# Substitutions in a minibinder against a DUF4890 domain-containing protein

The target was a DUF4890 domain-containing protein from Chitinophagaceae, and the sequence used may be one domain of it.

Target sequence: MKKLILLFVLFSIGTTTNAQDFKAMQRSQEKTIKTAYKKKKVTEVEYEKLMREQEVIKQTIEKYEADKNLDPHEKNVIQDKLDRAERRLKRYKTNSERY

Starting design, a 94-residue minibinder: SALRRLLRELRRARRRGASKMEIIDIADEIYFAADMEEEMRRQAGDLPNEPKVERLLREFSRLIDRFEEADEEEAEELLDEMERIAEELIRLLQ

In silico complex, binder last:
Amino acid sequence: MKKLILLFVLFSIGTTTNAQDFKAMQRSQEKTIKTAYKKKKVTEVEYEKLMREQEVIKQTIEKYEADKNLDPHEKNVIQDKLDRAERRLKRYKTNSERY
Amino acid sequence: SALRRLLRELRRARRRGASKMEIIDIADEIYFAADMEEEMRRQAGDLPNEPKVERLLREFSRLIDRFEEADEEEAEELLDEMERIAEELIRLLQ
């Protein structure tokens, strides 16, 4: 059922993404960050920066959820923050001079 | 302020010809510091320019991404633009 997983991701990005979907994405990203730290792919300082960023993303989702409906601007803000955090994690992981 | 310190750090790194990786890391810290300050002010109910701050943060993030792929000439223009946006963010978030 790999096609169902791919369709879910494309559907969530392209049509409608609700607050629960963004919460799941944030939790998944947080989990990836914790795994990278456990595997020594990022330093403690980098881990702390990434985790503080995750807290801001959580608070952003919760604030916009309080209005009951995420409008397109709010969705773009949340998505932009998740994308940026992902790129930041990738950069930290590719530094060969780190642990 | 943390933003002023980080902007000075960015300027120093530019002057000494720091690597693209180091420049991006400082720019990421500027973005994060401004994003954190915005959230703190929003929670305190003290962010009258919230839509403008949000737009500037999105633009700053796009400039970092473009800088990573830029050639030398474009990179200098993008850094100039990043510094202008950082100054504006400092003004709006002080």

The target's site was helical and rich in basic residues, including K49, K81, R84, R87, R88 and R91. It also held acidic E53 and nonpolar V56, I57 and A85. The binder faced it with helices 2 and 3.

All structures and binding outcomes here are computed predictions, with no measured affinities behind them. Each variant was built on, and compared with, the incumbent, meaning the best design at that point.

## I24A/F32A/E68R

The thing to know about I24A/F32A/E68R is that it greatly weakened the predicted interaction. The variant could not be placed reliably on the target. In the starting design, binder I24 had packed against target R91, binder F32 against target R52 and E53, and binder E68 had formed a salt bridge with target R91. Lost packing and reversed charge could both have contributed.

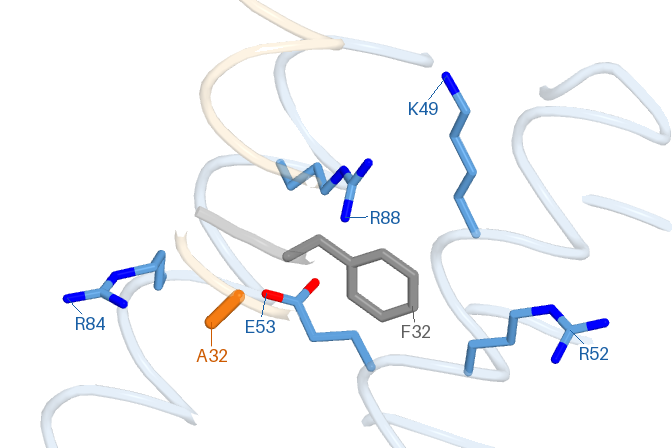
F32A near target R52, E53 and R84, with the old side chain gray, the new one orange and target residues blue. The close-ups each come from a single predicted structure, whose polar contacts are dashed; only those that persist from model to model count as bonds in the text.

## I24L/D35S/M36Y

In simulations of the complex, I24L/D35S/M36Y bound far more favorably than the starting design, and it became the incumbent. These helix 2 positions kept their partners: leucine lay against target R91, tyrosine against target V56, and serine replaced the salt bridge to target K81 with a hydrogen bond. Binder D25 also gained a salt bridge to target R88. A better overall fit seemed likely, though this variant isolated no single substitution.

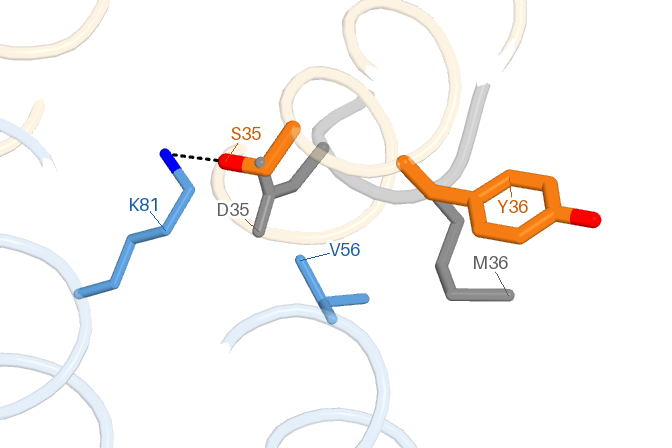
D35S and M36Y with target V56 and K81.

## E29N/S61M/E68R

E29N/S61M/E68R is worth a look because it severely impaired predicted binding. The binder adopted a different pose, with position 29 trading salt bridges to target K49 and R88 for a hydrogen bond to target R84. On helix 3, position 61 lost its hydrogen bonds to target R84, and position 68 its salt bridges to target R87 and R91. Both ended up beside target R52. Removing acids probably spoiled the match to this basic surface.

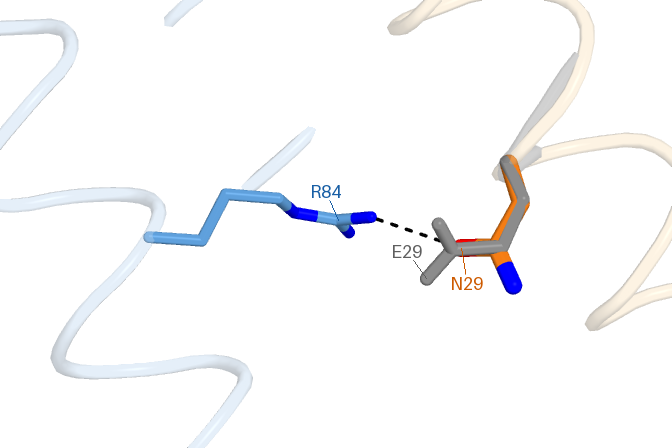
E29N with target R84, the old binder laid onto the new pose.

## D25R/D65A/E68L

D25R/D65A/E68L weakened the modelled interaction by a wide margin, and no dependable pose emerged. Binder D25 had paired with target K49 and R88, while binder D65 and E68 on helix 3 had between them engaged target R84, R87 and R91. The likely cost was the loss of negative charge facing these basic side chains.

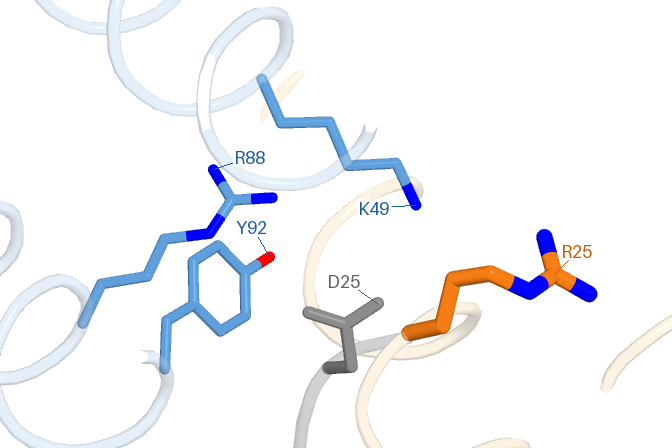
D25R with target K49, R88 and Y92.

## L24K/D28E/F32T

The L24K/D28E/F32T variant was computed to bind far less favorably than the incumbent. Lysine put a positive charge next to target R91. Glutamate kept the salt bridges to target R84 and R91 but approached the target's acidic E53. Threonine touched only target E53, where phenylalanine had also covered target V56, K81, R84 and A85. Repulsion and reduced packing were both plausible causes.

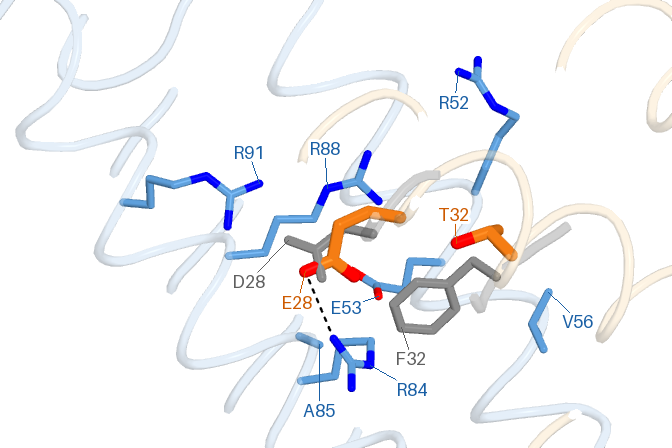
D28E and F32T with target E53, V56, R84, R88 and R91.

## F32L

F32L deserves a look because it impaired predicted binding. In the middle of helix 2, leucine still met target E53 and V56 and added target R52, but it no longer reached target K81, R84 or A85. Hydrophobicity alone apparently did not replace the broad surface of an aromatic ring.

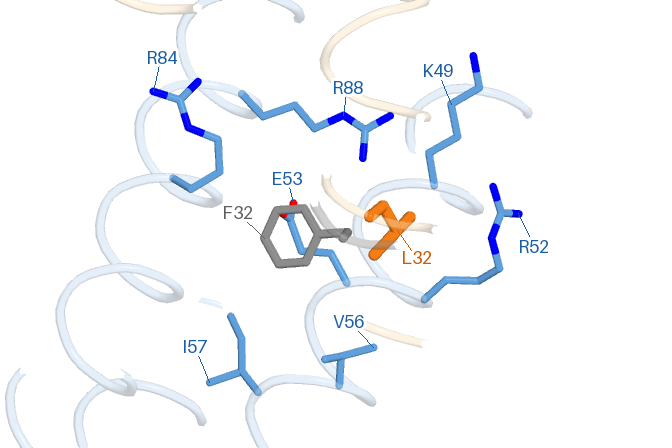
F32L with target R52, E53, V56 and R84.

## D25E

The thing to know about D25E is that it strengthened the predicted interaction, making it the new incumbent. Glutamate, early in helix 2, preserved the salt bridges to target K49 and R88 and the hydrogen bond and packing with target Y92. It added a salt bridge to target R91, probably thanks to its extra methylene. Elsewhere, binder E38 paired with target K81, and binder F32 shifted from target R84 and A85 toward target R52.

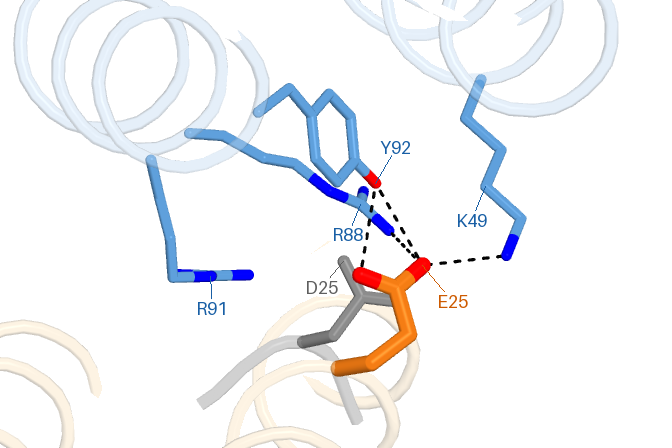
D25E with target K49, R88, R91 and Y92.

## L24I

In simulations, L24I, which restored the starting residue, bound far less favorably than the incumbent. Both isomers rested against target R91, so the local contact did not explain the loss. Further along helix 2, binder F32 left target V56 and binder E39 lost its hydrogen bond to target T60. Isoleucine's branching near the backbone may have changed how the helix sat.

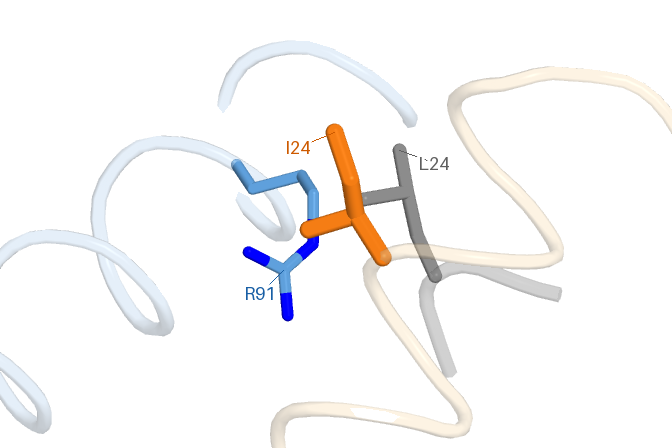
L24I with target R91.

## E39F

E39F is notable because it sharply impaired modelled binding. Glutamate, late in helix 2, had packed against target V56, Q59 and T60 and hydrogen-bonded to that threonine. Phenylalanine retained only target V56 and Q59, and binder Q43 lost its hydrogen bond to the backbone of target Q59. The rigid ring may have been too bulky here.

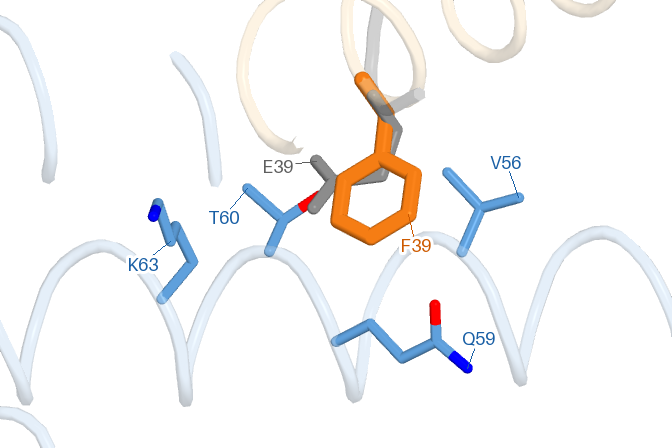
E39F with target V56, Q59, T60 and K63.

## E29W/R42V/E54Y

E29W/R42V/E54Y greatly weakened the predicted interaction and left the binder's placement uncertain. Binder E29 had formed salt bridges with target R52 and R88, binder R42 had hydrogen-bonded to target T60 and Y64, and binder E54 on helix 3 had paired with target K81. Disturbing polar contacts across so much of the site was probably too costly.

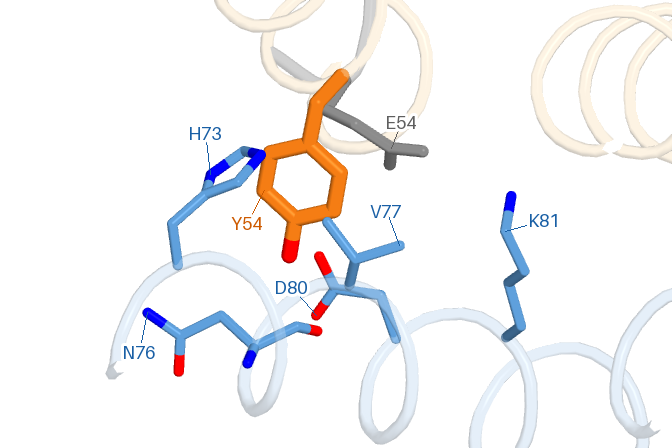
E54Y with target H73, V77, D80 and K81, the variant laid onto the earlier design's pose.

## F32N

In the modelled complex, F32N bound much less favorably than the incumbent. Asparagine hydrogen-bonded to target E53 but gave up the ring's packing against target R52, E53 and V56. Binder E38 also lost its salt bridge to target K81. A small polar group seemed a poor exchange for a large nonpolar surface.

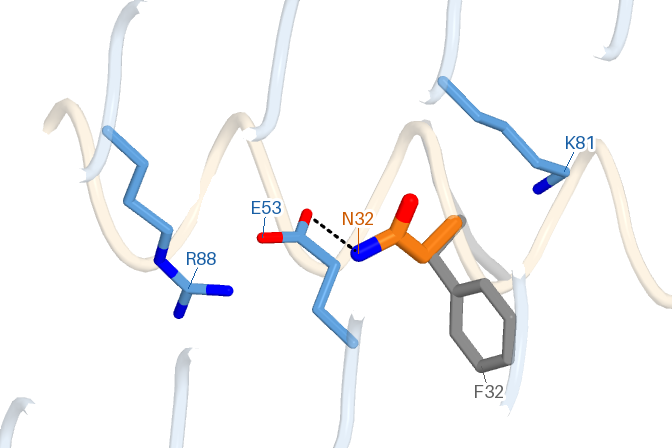
F32N with target E53, K81 and R88, the old binder laid onto the new pose.

## Y31F/S35T/R42M

Y31F/S35T/R42M merits attention because it badly impaired predicted binding. Along helix 2, phenylalanine kept tyrosine's contact with target R84 and added target K81. Threonine packed against target V56 and K81 without serine's hydrogen bond. Methionine only grazed target K63, whereas arginine had hydrogen-bonded to target T60 and Y64. The added packing apparently failed to offset the polar losses.

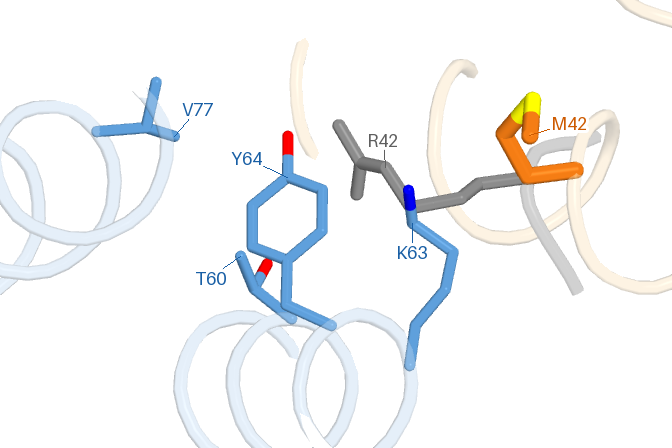
R42M with target T60, K63, Y64 and V77.

## E39D

The main point about E39D is that it greatly weakened the computed interaction. Aspartate kept the charge and the hydrogen bond to target T60, but lost the packing against target V56, Q59 and T60. This suggested that binder position 39 needed enough length to lie along the target helix.

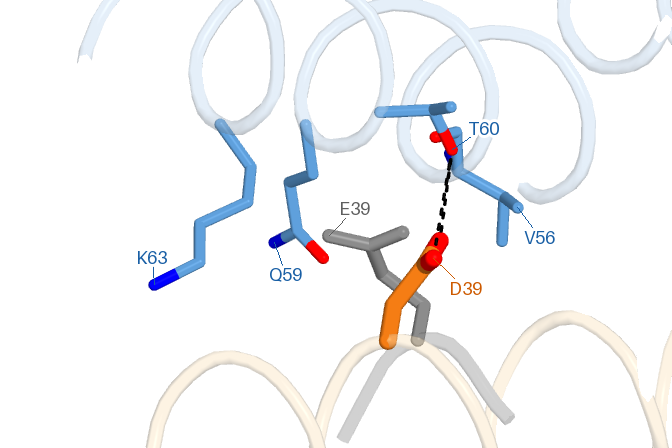
E39D with target V56, Q59, T60 and K63.

## L24D/D28Q/F32D

In simulations, L24D/D28Q/F32D bound far less favorably than the incumbent. Binder position 24 scarcely reached target R91, and position 28 exchanged salt bridges with target R84 and R91 for a hydrogen bond to target R88. Binder D32 paired with target R88 but sat near the like charge of target E53, while binder E25 and E29 lost their salt bridges to that arginine. Acids seemed to need the right placement, even on a basic target.

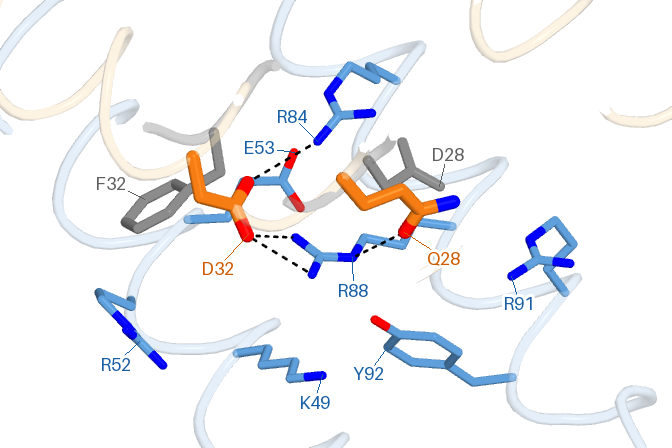
F32D and D28Q with target E53, R84, R88 and R91.

## E25R/F32I/E38V

E25R/F32I/E38V is worth noting because it severely impaired predicted binding. No trustworthy complex was obtained. The substitutions reversed the charge facing target K49, R88 and R91, removed the ring beside target E53 and V56, and eliminated the acid paired with target K81. Any of these could have hurt.

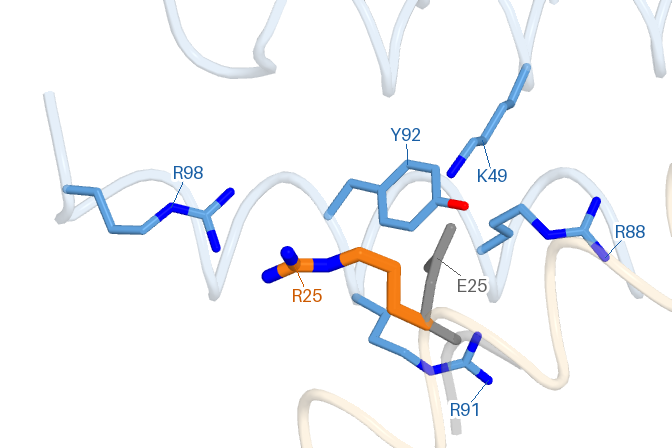
E25R with target K49, R88, R91 and Y92.

## F32W/E39L/S61N

The thing to know about F32W/E39L/S61N is that it strengthened the predicted interaction, and all three substitutions passed into the incumbent. Where phenylalanine had met target R52, E53 and V56, tryptophan spanned target E53, V56, I57, K81, R84 and A85 and hydrogen-bonded to that glutamate. Leucine retained packing against target V56 and Q59 without the hydrogen bond to target T60. Asparagine, like serine, hydrogen-bonded to target R84. The indole's breadth and its NH donor offered a plausible explanation, but F32W was never tried alone.

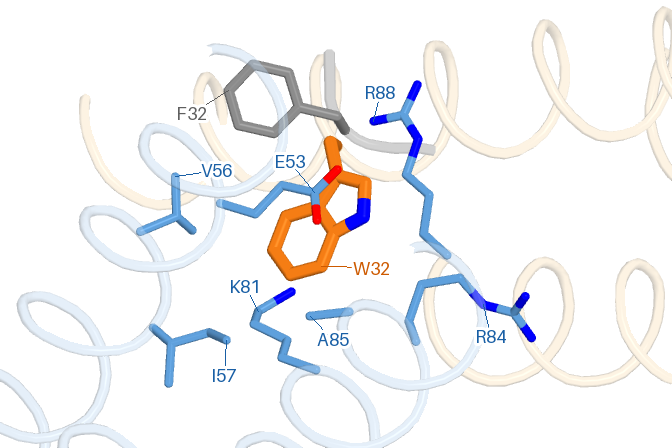
F32W with target E53, V56, I57, K81, R84 and A85.

## R16A/M21N/E25D

In the modelled complex, R16A/M21N/E25D bound about as favorably as the incumbent, which stayed in place. Binder position 16, on helix 1, had no lasting target contact before or after. Position 21 swapped packing against target R91 for a hydrogen bond to target N95. Aspartate kept the salt bridges to target K49 and R88 but not target R91. Since glutamate had earlier outperformed it, the other changes may have compensated.

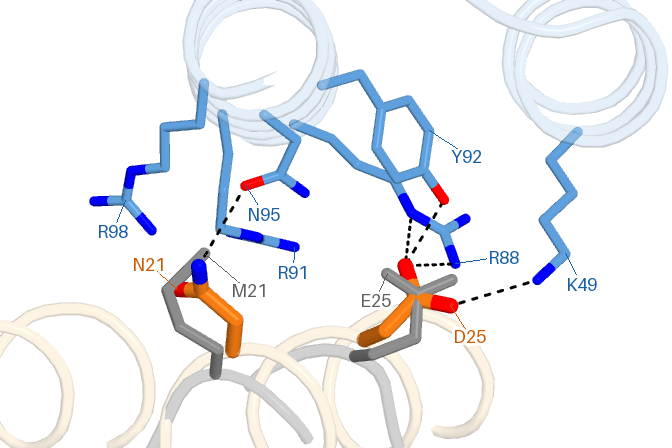
E25D and M21N with target K49, R88, R91, Y92 and N95.

## M21W

M21W is worth a look because it hardly moved predicted binding, and it was not kept. At the start of helix 2, tryptophan maintained methionine's contact with target R91 and added target Y92, while binder R42 lost its salt bridge to target D67. Extra bulk at this edge appeared to bring no net benefit.

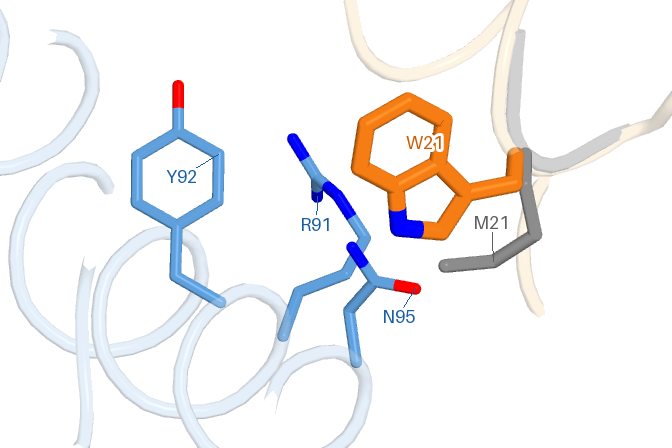
M21W with target R91, Y92 and N95.

## E25L

E25L weakened the predicted interaction by a wide margin. Leucine packed against target R91 and Y92, but could not form glutamate's salt bridges to target K49, R88 and R91 or its hydrogen bond to target Y92. As a lone substitution, it pointed to the carboxylate as the important feature at binder position 25.

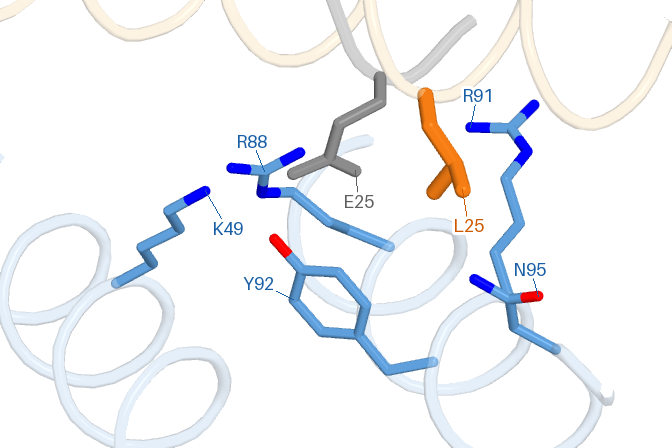
E25L with target K49, R88, R91 and Y92.

## I24L/D25E/F32W/D35S/M36Y/E39L/S61N

The best design overall was the F32W/E39L/S61N variant, which also carried I24L/D35S/M36Y and D25E. It was predicted to bind far better than the starting design, and its interface was modelled with confidence.

Final sequence: SALRRLLRELRRARRRGASKMEILEIADEIYWAASYEELMRRQAGDLPNEPKVERLLREFNRLIDRFEEADEEEAEELLDEMERIAEELIRLLQ

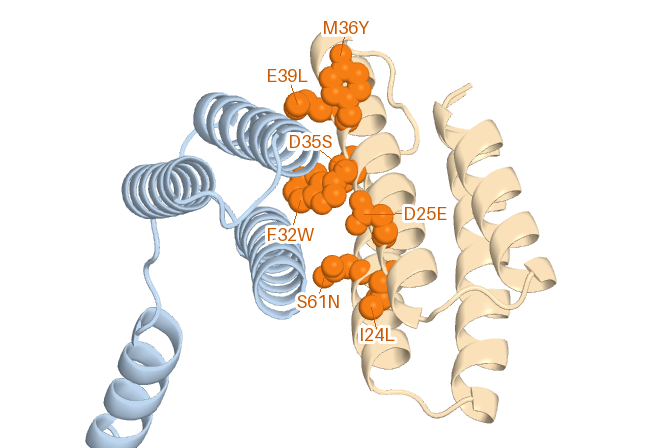
The whole final complex, with the target pale blue, the binder pale orange and side chains that differ from the start as orange spheres.

## What the predictions favored

Binder helix 2 carried most of the interface. The predictions favored acids at binder positions 25, 28 and 29, facing target K49, R84, R88 and R91. Only position 25 was tested alone, and there glutamate did best. Binder position 32 favored a large aromatic residue, with tryptophan reaching from target E53 to A85 in the best design. Position 24 favored leucine over isoleucine. Position 39 suited a medium-length side chain, glutamate or leucine, lying against target V56 and Q59.

The best design also set binder S35 against target K81, binder Y36 against target V56, and binder R42 against target Y64 and D67. From helix 3, binder N61 and D65 engaged target R84. These positions were only varied in combination, so their individual worth remained uncertain. Binder position 21 appeared tolerant.

The predictions argued against smaller side chains at binder position 32, aspartate or phenylalanine at 39, and loss of the acid at 25. Every combination that introduced a positive charge facing the target's arginine cluster, at binder position 24, 25 or 68, was also predicted to bind far worse.